Side-chain recognition between a minibinder and an archaeal methyltransferase

The target was a methyltransferase from a Candidatus Woesearchaeota archaeon.

Target sequence: MKLHLGCGKRSIPGFIHIDKDPYAHLDYQRDIKDLSIFENNSVDLIYSCHCFNYLDDDEAKIALKEWHRALKRGGILRIAVPDFAAIVEAYLKFKDLKLLKRLITGYYKSKSDVDYHRAVYDEKTLSNLLLECGFSRVLKYDWRRTSHADHDDYSQAYLPHMDKEHGLHMSLNLEAVK

Starting binder sequence: GLSAAERAALARDTRDLRRIARELRKMLRRLRAEPDAGSPESREMQRKTRAILRVVLERLRENAAIASGRGPAFRRQ

The predicted pose of the binder on its target:
């Protein structure tokens, strides 16, 4: 059983698709912090791509503890968020304050609301948070080696735009084990 | 003076810059509190983060001057 949390319009074959906003392909329309429909230790993989960063510090802990509960022992959380270290490098390289604002604060508009990033992560801060919430063996993952590499999303974001061969990888992509 | 649209854009820009400054300060606190805060890698990250924070704070001061009618034409020497 594989969950794609905060999937938006994206559909990856073999995943159960969950988002709080309505999309035709969703299996469940739910807040990603609430997986109560899944039993303890029932999920093999949770994939969250550039949605976790919209949670504030308290909400982030609630979500991670719930995701940990739902995962099987040995189950994997695959999580991608904007990479603060990469954002710093991008600003120093391009000296573009408009770009920095977009990367740090984000911008998300649903039919009913506008939302912004509420937390910023680098590898160490996200790894420590994952460990604090009960996960282990936190490592970077290579999006090219996933089963969903052919489904483009923000885990594959580079600067300059679409320069996946020579560009700066803008996403912090971690896997953690229950 | 500033048009209503210009005033709204300036307010939005200022709000966004304040959010960025808050996140940069939070990141600096985290980096300084870590056991390896003295490592070369951590020191470099702290330095880069402080440099970016300084630019954000300078822009916030410029926005405040524009909003009060002391815009860029009154640049400090």
């Amino acid at each position: 059983m594989k969950l794609h949390l905060g999937c938006g319009k994206r559909s990856i074959p073999g995943f159960i698709h969950i988002d709080k906003d309505p999309y035709a392909h969703l299996d469940y329309q739910r807040d990603i912090k609430d997986l109560s429909i899944f039993e303890n230790n029932s999920v093999d993989l949770i994939y969250s791509c550039h949605c976790f960063n919209y949670l504030d510090d308290d909400e982030a802990k609630i979500a991670l503890k719930e995701w940990h509960r739902a995962l099987k022992r040995g189950g994997i959380l695959r999580i991608a968020v904007p990479d603060f270290a990469a954002i710093v490098e991008a600003y120093l390289k391009f000296k573009d304050l408009k770009l920095l604002k977009r990367l740090i604060t984000g911008y998300y508009k649903s039919k009913s609301d506008v939302d912004y990033h509420r937390a910023v992560y680098d590898e160490k801060t996200l790894s420590n948070l994952l460990l604090e919430c009960g996960f282990s063996r936190v490592l970077k993952y290579d999006w090219r080696r996933t089963s969903h590499a052919d489904h483009d999303d923000y885990s594959q974001a580079y600067l300059p735009h679409m320069d996946k061969e020579h560009g700066l990888h803008m996403s912090l992509n971690l896997e953690a084990v229950k | 003076g500033l048009s209503a649209a210009e005033r709204a854009a300036l307010a939005r820009d200022t709000r966004d810059l304040r959010r960025i400054a808050r996140e940069l300060r939070k990141m600096l606190r985290r980096l300084r509190a870590e056991p390896d805060a003295g490592s070369p890698e951590s020191r470099e990250m702290q330095r880069k983060t402080r440099a970016i924070l300084r630019v954000v704070l300078e822009r916030l001061r410029e926005n405040a001057a524009i909003a009060s009618g002391r815009g860029p034409a009154f640049r400090r020497q």

However plausible they may seem, the structures and binding effects described here were computed, not measured.

The first variant carried Glu23Lys + Ile52Phe. Glu23, in the binder's first helix, had packed against target Val120, and Ile52, in the second, against target Val88 and Tyr91. Predicted binding fell relative to the parent sequence, the best design at that point. No reliable bound arrangement emerged, so the charge reversal and the bulky ring could not be judged separately.

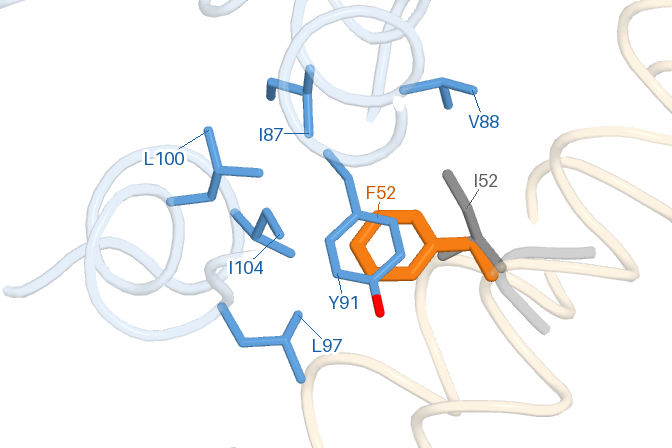
Ile52Phe near target Val88 and Tyr91, with the old side chain in gray, the new one in orange and target residues in blue. Dashes in these pictures mark polar contacts in a single prediction; some don't hold up in repeat predictions, and the text doesn't count them.

Asp36Tyr + Ile52Phe paired the same ring with a change at binder loop residue Asp36, which had formed a salt bridge with target Lys124. Modeling suggested that the binder lost affinity, and its placement was again uncertain. Tyrosine could not have supplied the negative charge, while the recurrence of Phe52 raised the possibility of a poor fit there.

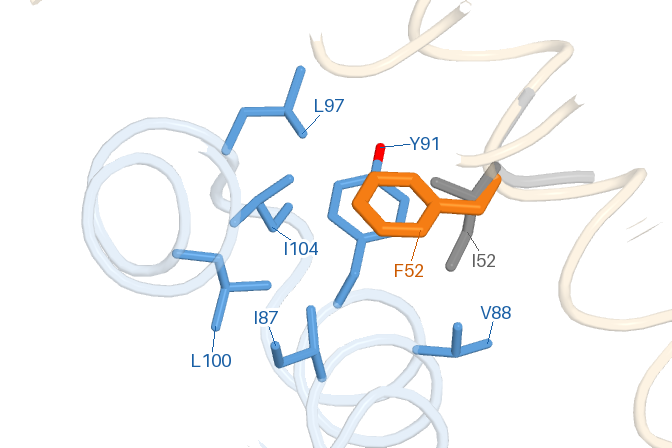
Ile52Phe beside target Val88, Tyr91 and Leu100.

Through Glu34Met, the binder was modified at another loop residue that had rested against target Lys124. Its expected affinity rose sharply. Met34 kept that contact and also reached target Asn128. A flexible, nonpolar side chain probably lay better along the hydrocarbon portion of the lysine, and cost less to remove from water than a carboxylate. This variant became the parent sequence.

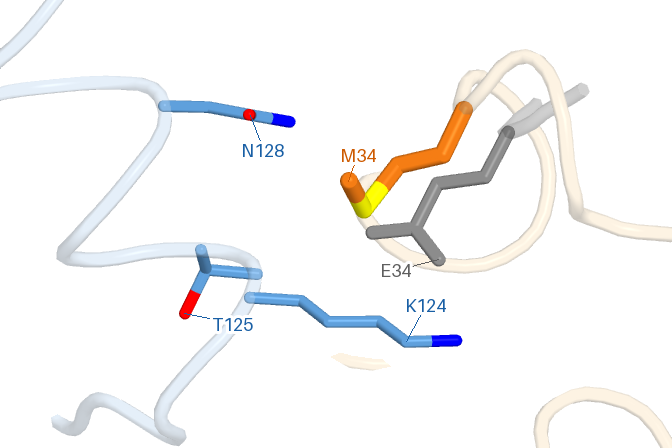
Glu34Met with target Lys124, Thr125 and Asn128.

Arg59Met replaced a second-helix arginine that had packed against target Leu97. Computed binding went down. Met59 touched the same leucine, so the contacts did not explain the loss, although a polar tip may have suited this peripheral site better.

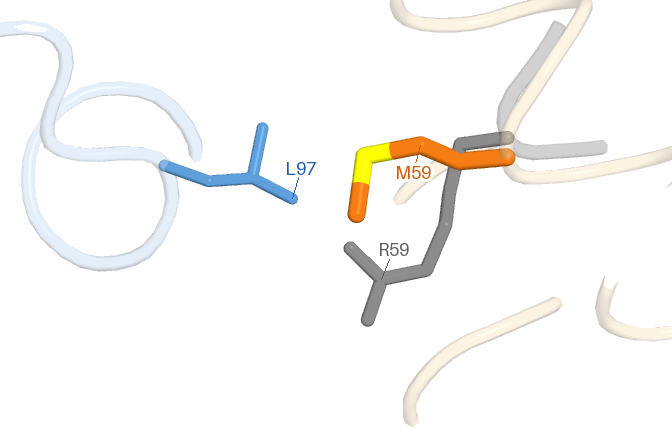
Arg59Met next to target Leu97.

Val55Ala shortened a second-helix residue that had only grazed target Tyr91. The models indicated a loss of affinity. Ala55 remained marginal to the interface, and binder Ile52 gained a contact with target Leu100. Valine may have supported local packing in a way that its slight contact with the target did not reveal.

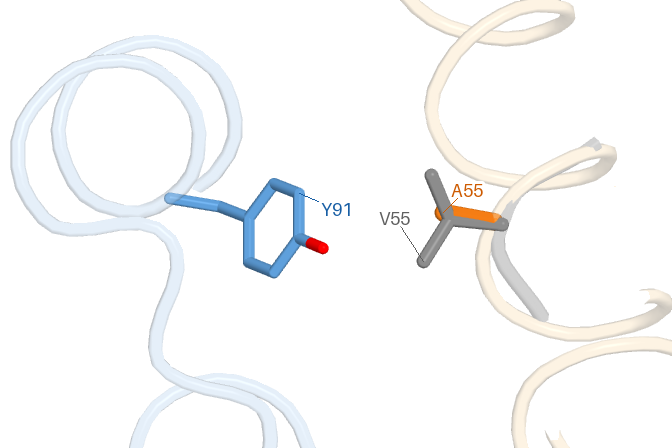
Val55Ala next to target Tyr91.

Glu23Gln + Arg59Gln neutralized two binder charges. In the parent sequence, Glu23 had lain against target Ile104 and Val120, and Arg59 against Leu97. Predicted affinity rose. Gln23 packed against Ile104 and Ala119 and formed a hydrogen bond to the backbone of target Arg118, while Gln59 stayed on Leu97. An amide can donate a hydrogen bond where a carboxylate cannot, which offered a likely explanation, though neither mutation was tested alone. Both were carried forward.

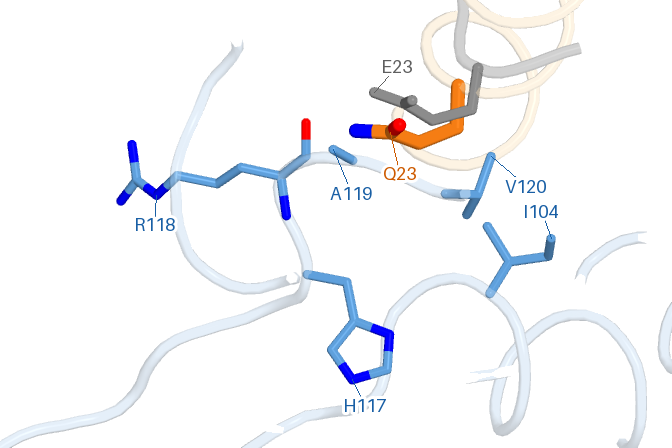
Glu23Gln among target Ile104, Arg118, Ala119 and Val120.

Arg19Pro + Val56Ile altered both binder helices. Arg19 had packed against target Tyr116, and Val56 had brushed Leu97 and Leu100. Computed binding dropped steeply, and the binder could not be placed with confidence. Proline lacks the backbone hydrogen that a helix needs and probably distorted the first helix, but a contribution from Ile56 could not be excluded.

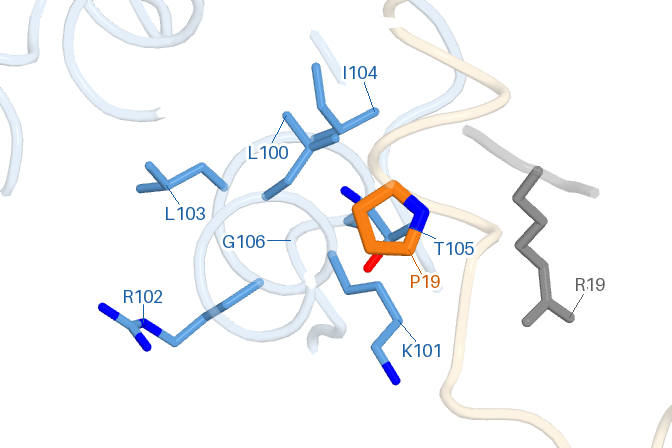
Arg19Pro, laid onto the earlier design's pose, near target Lys101, Ile104 and Thr105.

In Leu31Ile + Glu41Thr, the first-helix leucine had made glancing contact with target Asp122 and Thr125, and the second-helix glutamate had had no lasting partner on the target. Modeling suggested that the binder retained about the same affinity. Ile31 only skimmed Asp122 and Thr41 stayed clear, so the interface had apparently changed little. The parent sequence was kept.

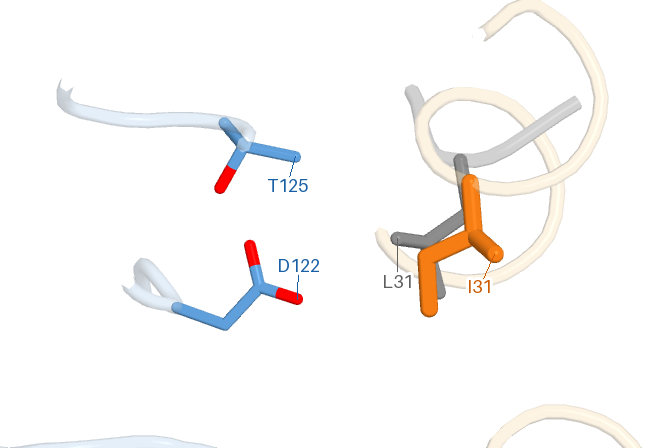
Leu31Ile near target Asp122 and Thr125.

Thr49Ile + Gln59Met modified the binder's second helix, where Thr49 had packed against target Phe84 and Gln59 against Leu97. Expected affinity fell sharply, and no dependable complex was obtained. Methionine had already been unfavorable at position 59, and the larger isoleucine may also have crowded Phe84, but their shares of the loss were unresolved.

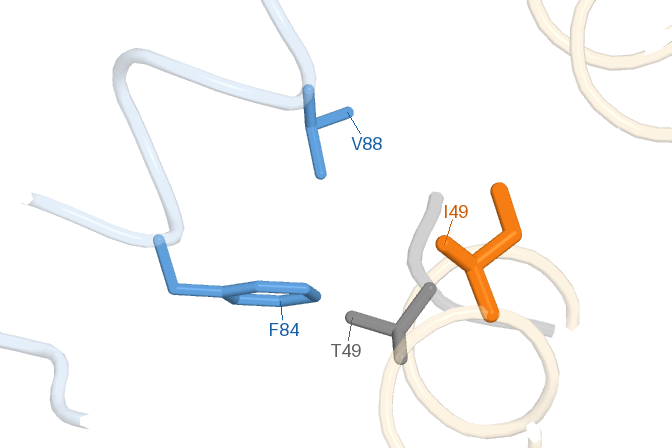
Thr49Ile beside target Phe84 and Val88.

Ile20Val + Leu31Tyr changed two first-helix residues. Ile20 had sat against target Leu100, Lys101 and Ile104, whereas Leu31 had scarcely reached Asp122 and Thr125. Predicted binding went up. Val20 preserved all the isoleucine's partners, and Tyr31 packed against Phe84 and Asp122 and hydrogen-bonded to the latter. Binder Gln23 gained contact with target Val120 and Met27 with Thr125, while Met45 left Phe84. Tyrosine plausibly offered the reach and hydroxyl group that leucine and isoleucine lacked, although its effect was not isolated. The pair entered the parent sequence.

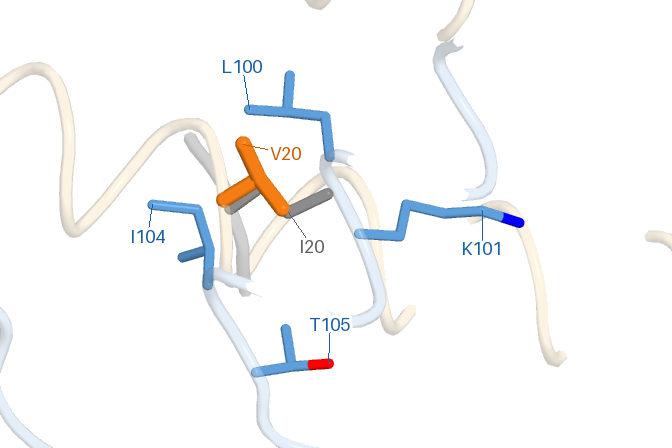
Ile20Val against target Leu100, Lys101 and Ile104.

Asp16Phe + Asp36Leu exchanged two binder carboxylates for hydrophobic groups. Asp16, in the first helix, had packed against target Lys101, and Asp36 had been salt-bridged to Lys124. The binder lost affinity in the models. Phe16 spread over Leu97, Lys101 and Thr105, but Leu36 found no stable partner. Binder Leu17 and Val20 also lost Lys101, and Val20 lost Leu100. The ring seemed to have gained surface at its neighbors' expense, while the loop gave up its ionic anchor.

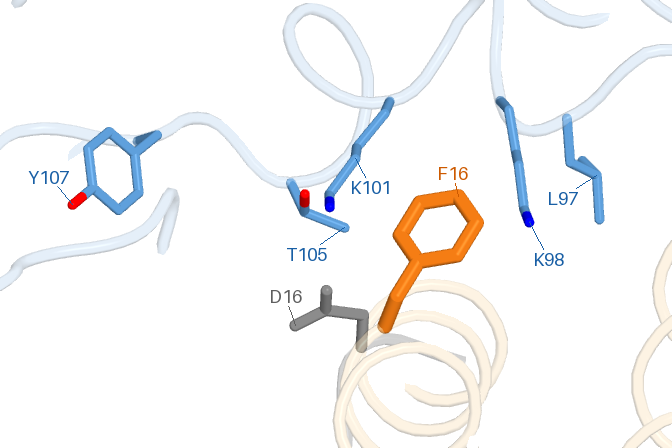
Asp16Phe with target Leu97, Lys101 and Thr105.

Met27Tyr + Lys48Met modified one residue in each binder helix. Met27 had packed against target Phe84, Val120 and Thr125, and Lys48 had crossed Val88 and Leu92 while forming a salt bridge with Glu89. Computed affinity fell. Met48 kept the nonpolar contacts but lost the bridge. Tyr27 kept its predecessor's partners and added a hydrogen bond to Asp122, while binder Tyr31 stopped packing against Phe84 and Asp122 and moved toward Lys124. Despite some new contacts elsewhere, competition between the tyrosines, the missing charge, or both probably outweighed the gains.

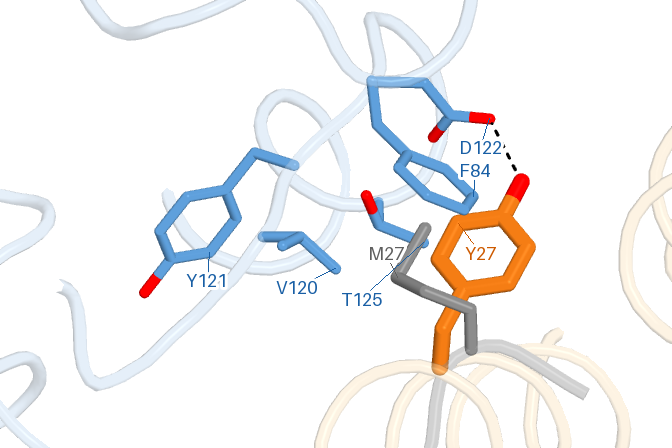
Met27Tyr among target Phe84, Val120, Asp122 and Thr125.

Leu17Trp enlarged a first-helix residue that had lain against target Leu97 and Lys101. Predicted binding was essentially flat. Trp17 met the same two residues, and binder Val20 lost contact with target Leu100. The site appeared to tolerate bulk without rewarding it, and the mutation was not retained.

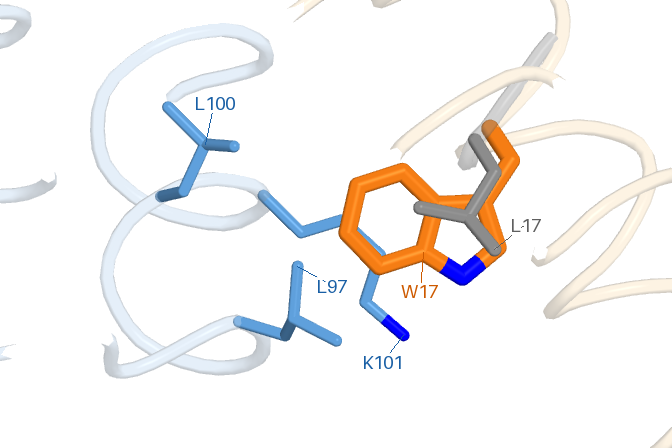
Leu17Trp with target Leu97, Leu100 and Lys101.

Arg19Tyr + Ile52Phe introduced two aromatic rings into the binder. Arg19 had packed against target Thr105 and Tyr116, and Ile52 against Val88 and Tyr91. Modeling suggested a large loss of affinity. Tyr19 kept both partners and hydrogen-bonded to the backbone of His117, while Phe52 retained Tyr91 but traded Val88 for Leu100 and Ile104. Binder Asp16 gained interactions, including a salt bridge with target Lys101, but Gln23 lost Ala119 and its bond to Arg118, and Val20 lost Leu100. The rings may have shifted the first helix out of its preferred fit.

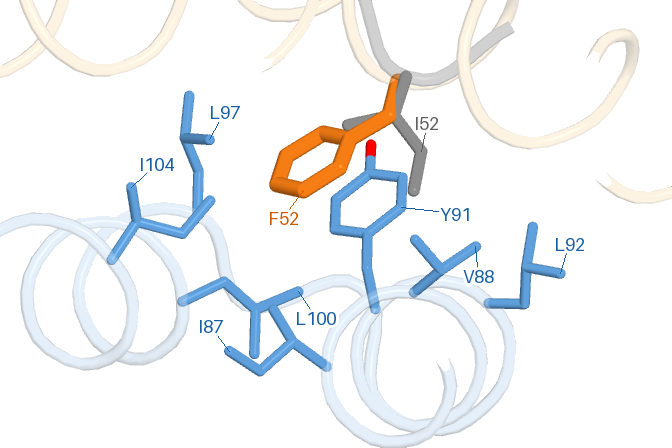
Ile52Phe among target Val88, Tyr91, Leu100 and Ile104.

Through Arg19Ile + Ile52Asp, the binder was modified again at the residues facing target Thr105 and Tyr116, and Val88 and Tyr91, respectively. Its expected affinity fell steeply, with no trustworthy bound structure. Placing a carboxylate against a nonpolar patch was probably costly, and the shorter Ile19 may have failed to reach Tyr116.

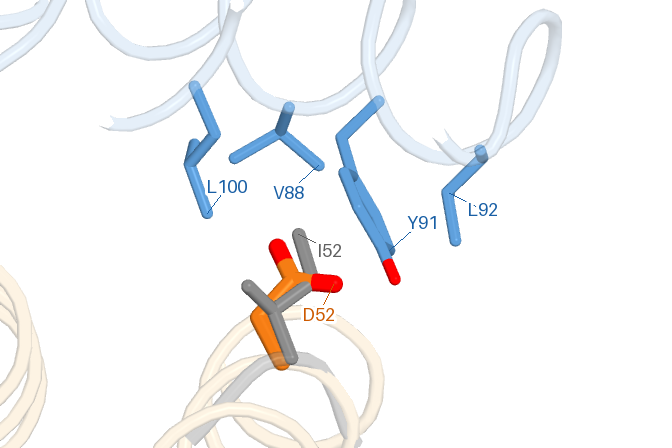
Ile52Asp, laid onto the earlier design's pose, near target Val88, Tyr91 and Leu100.

The best design overall combined Ile20Val + Glu23Gln + Leu31Tyr + Glu34Met + Arg59Gln. It was predicted to bind far better than the starting binder, through a confidently modeled interface.

Final binder sequence: GLSAAERAALARDTRDLRRVARQLRKMLRRYRAMPDAGSPESREMQRKTRAILRVVLEQLRENAAIASGRGPAFRRQ

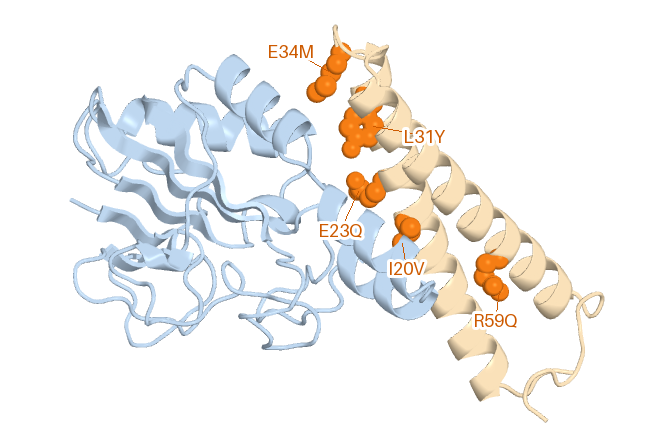
The final complex, with the target in pale blue, the binder in pale orange and the side chains that differ from the start as orange spheres.

The predictions favored a core of moderately sized side chains: binder Val20 against target Leu100 and Ile104, Leu24, Met27 and Thr49 around Phe84, and Met45 and Ile52 on Val88. The clearest single gain came from a flexible, nonpolar residue at binder position 34, lying along target Lys124, Thr125 and Asn128. The favored design also had an amide at 23 to bond with the target backbone and a tyrosine at 31 to bridge Phe84 and Asp122, though each arrived with a second mutation. Complementary charges surrounded this core, pairing binder Asp13 with target Lys101, Lys26 and Arg30 with Asp57, Asp36 with Lys124, and Lys48 with Glu89.

The models disfavored methionine at binder position 59 and alanine at 55. On the less direct evidence of paired mutations, they also argued for keeping Arg19 and the charges at 36 and 48, and for avoiding proline in the first helix, a ring or a charge at 52, and aromatic bulk at 16 or 27 that displaced neighboring contacts.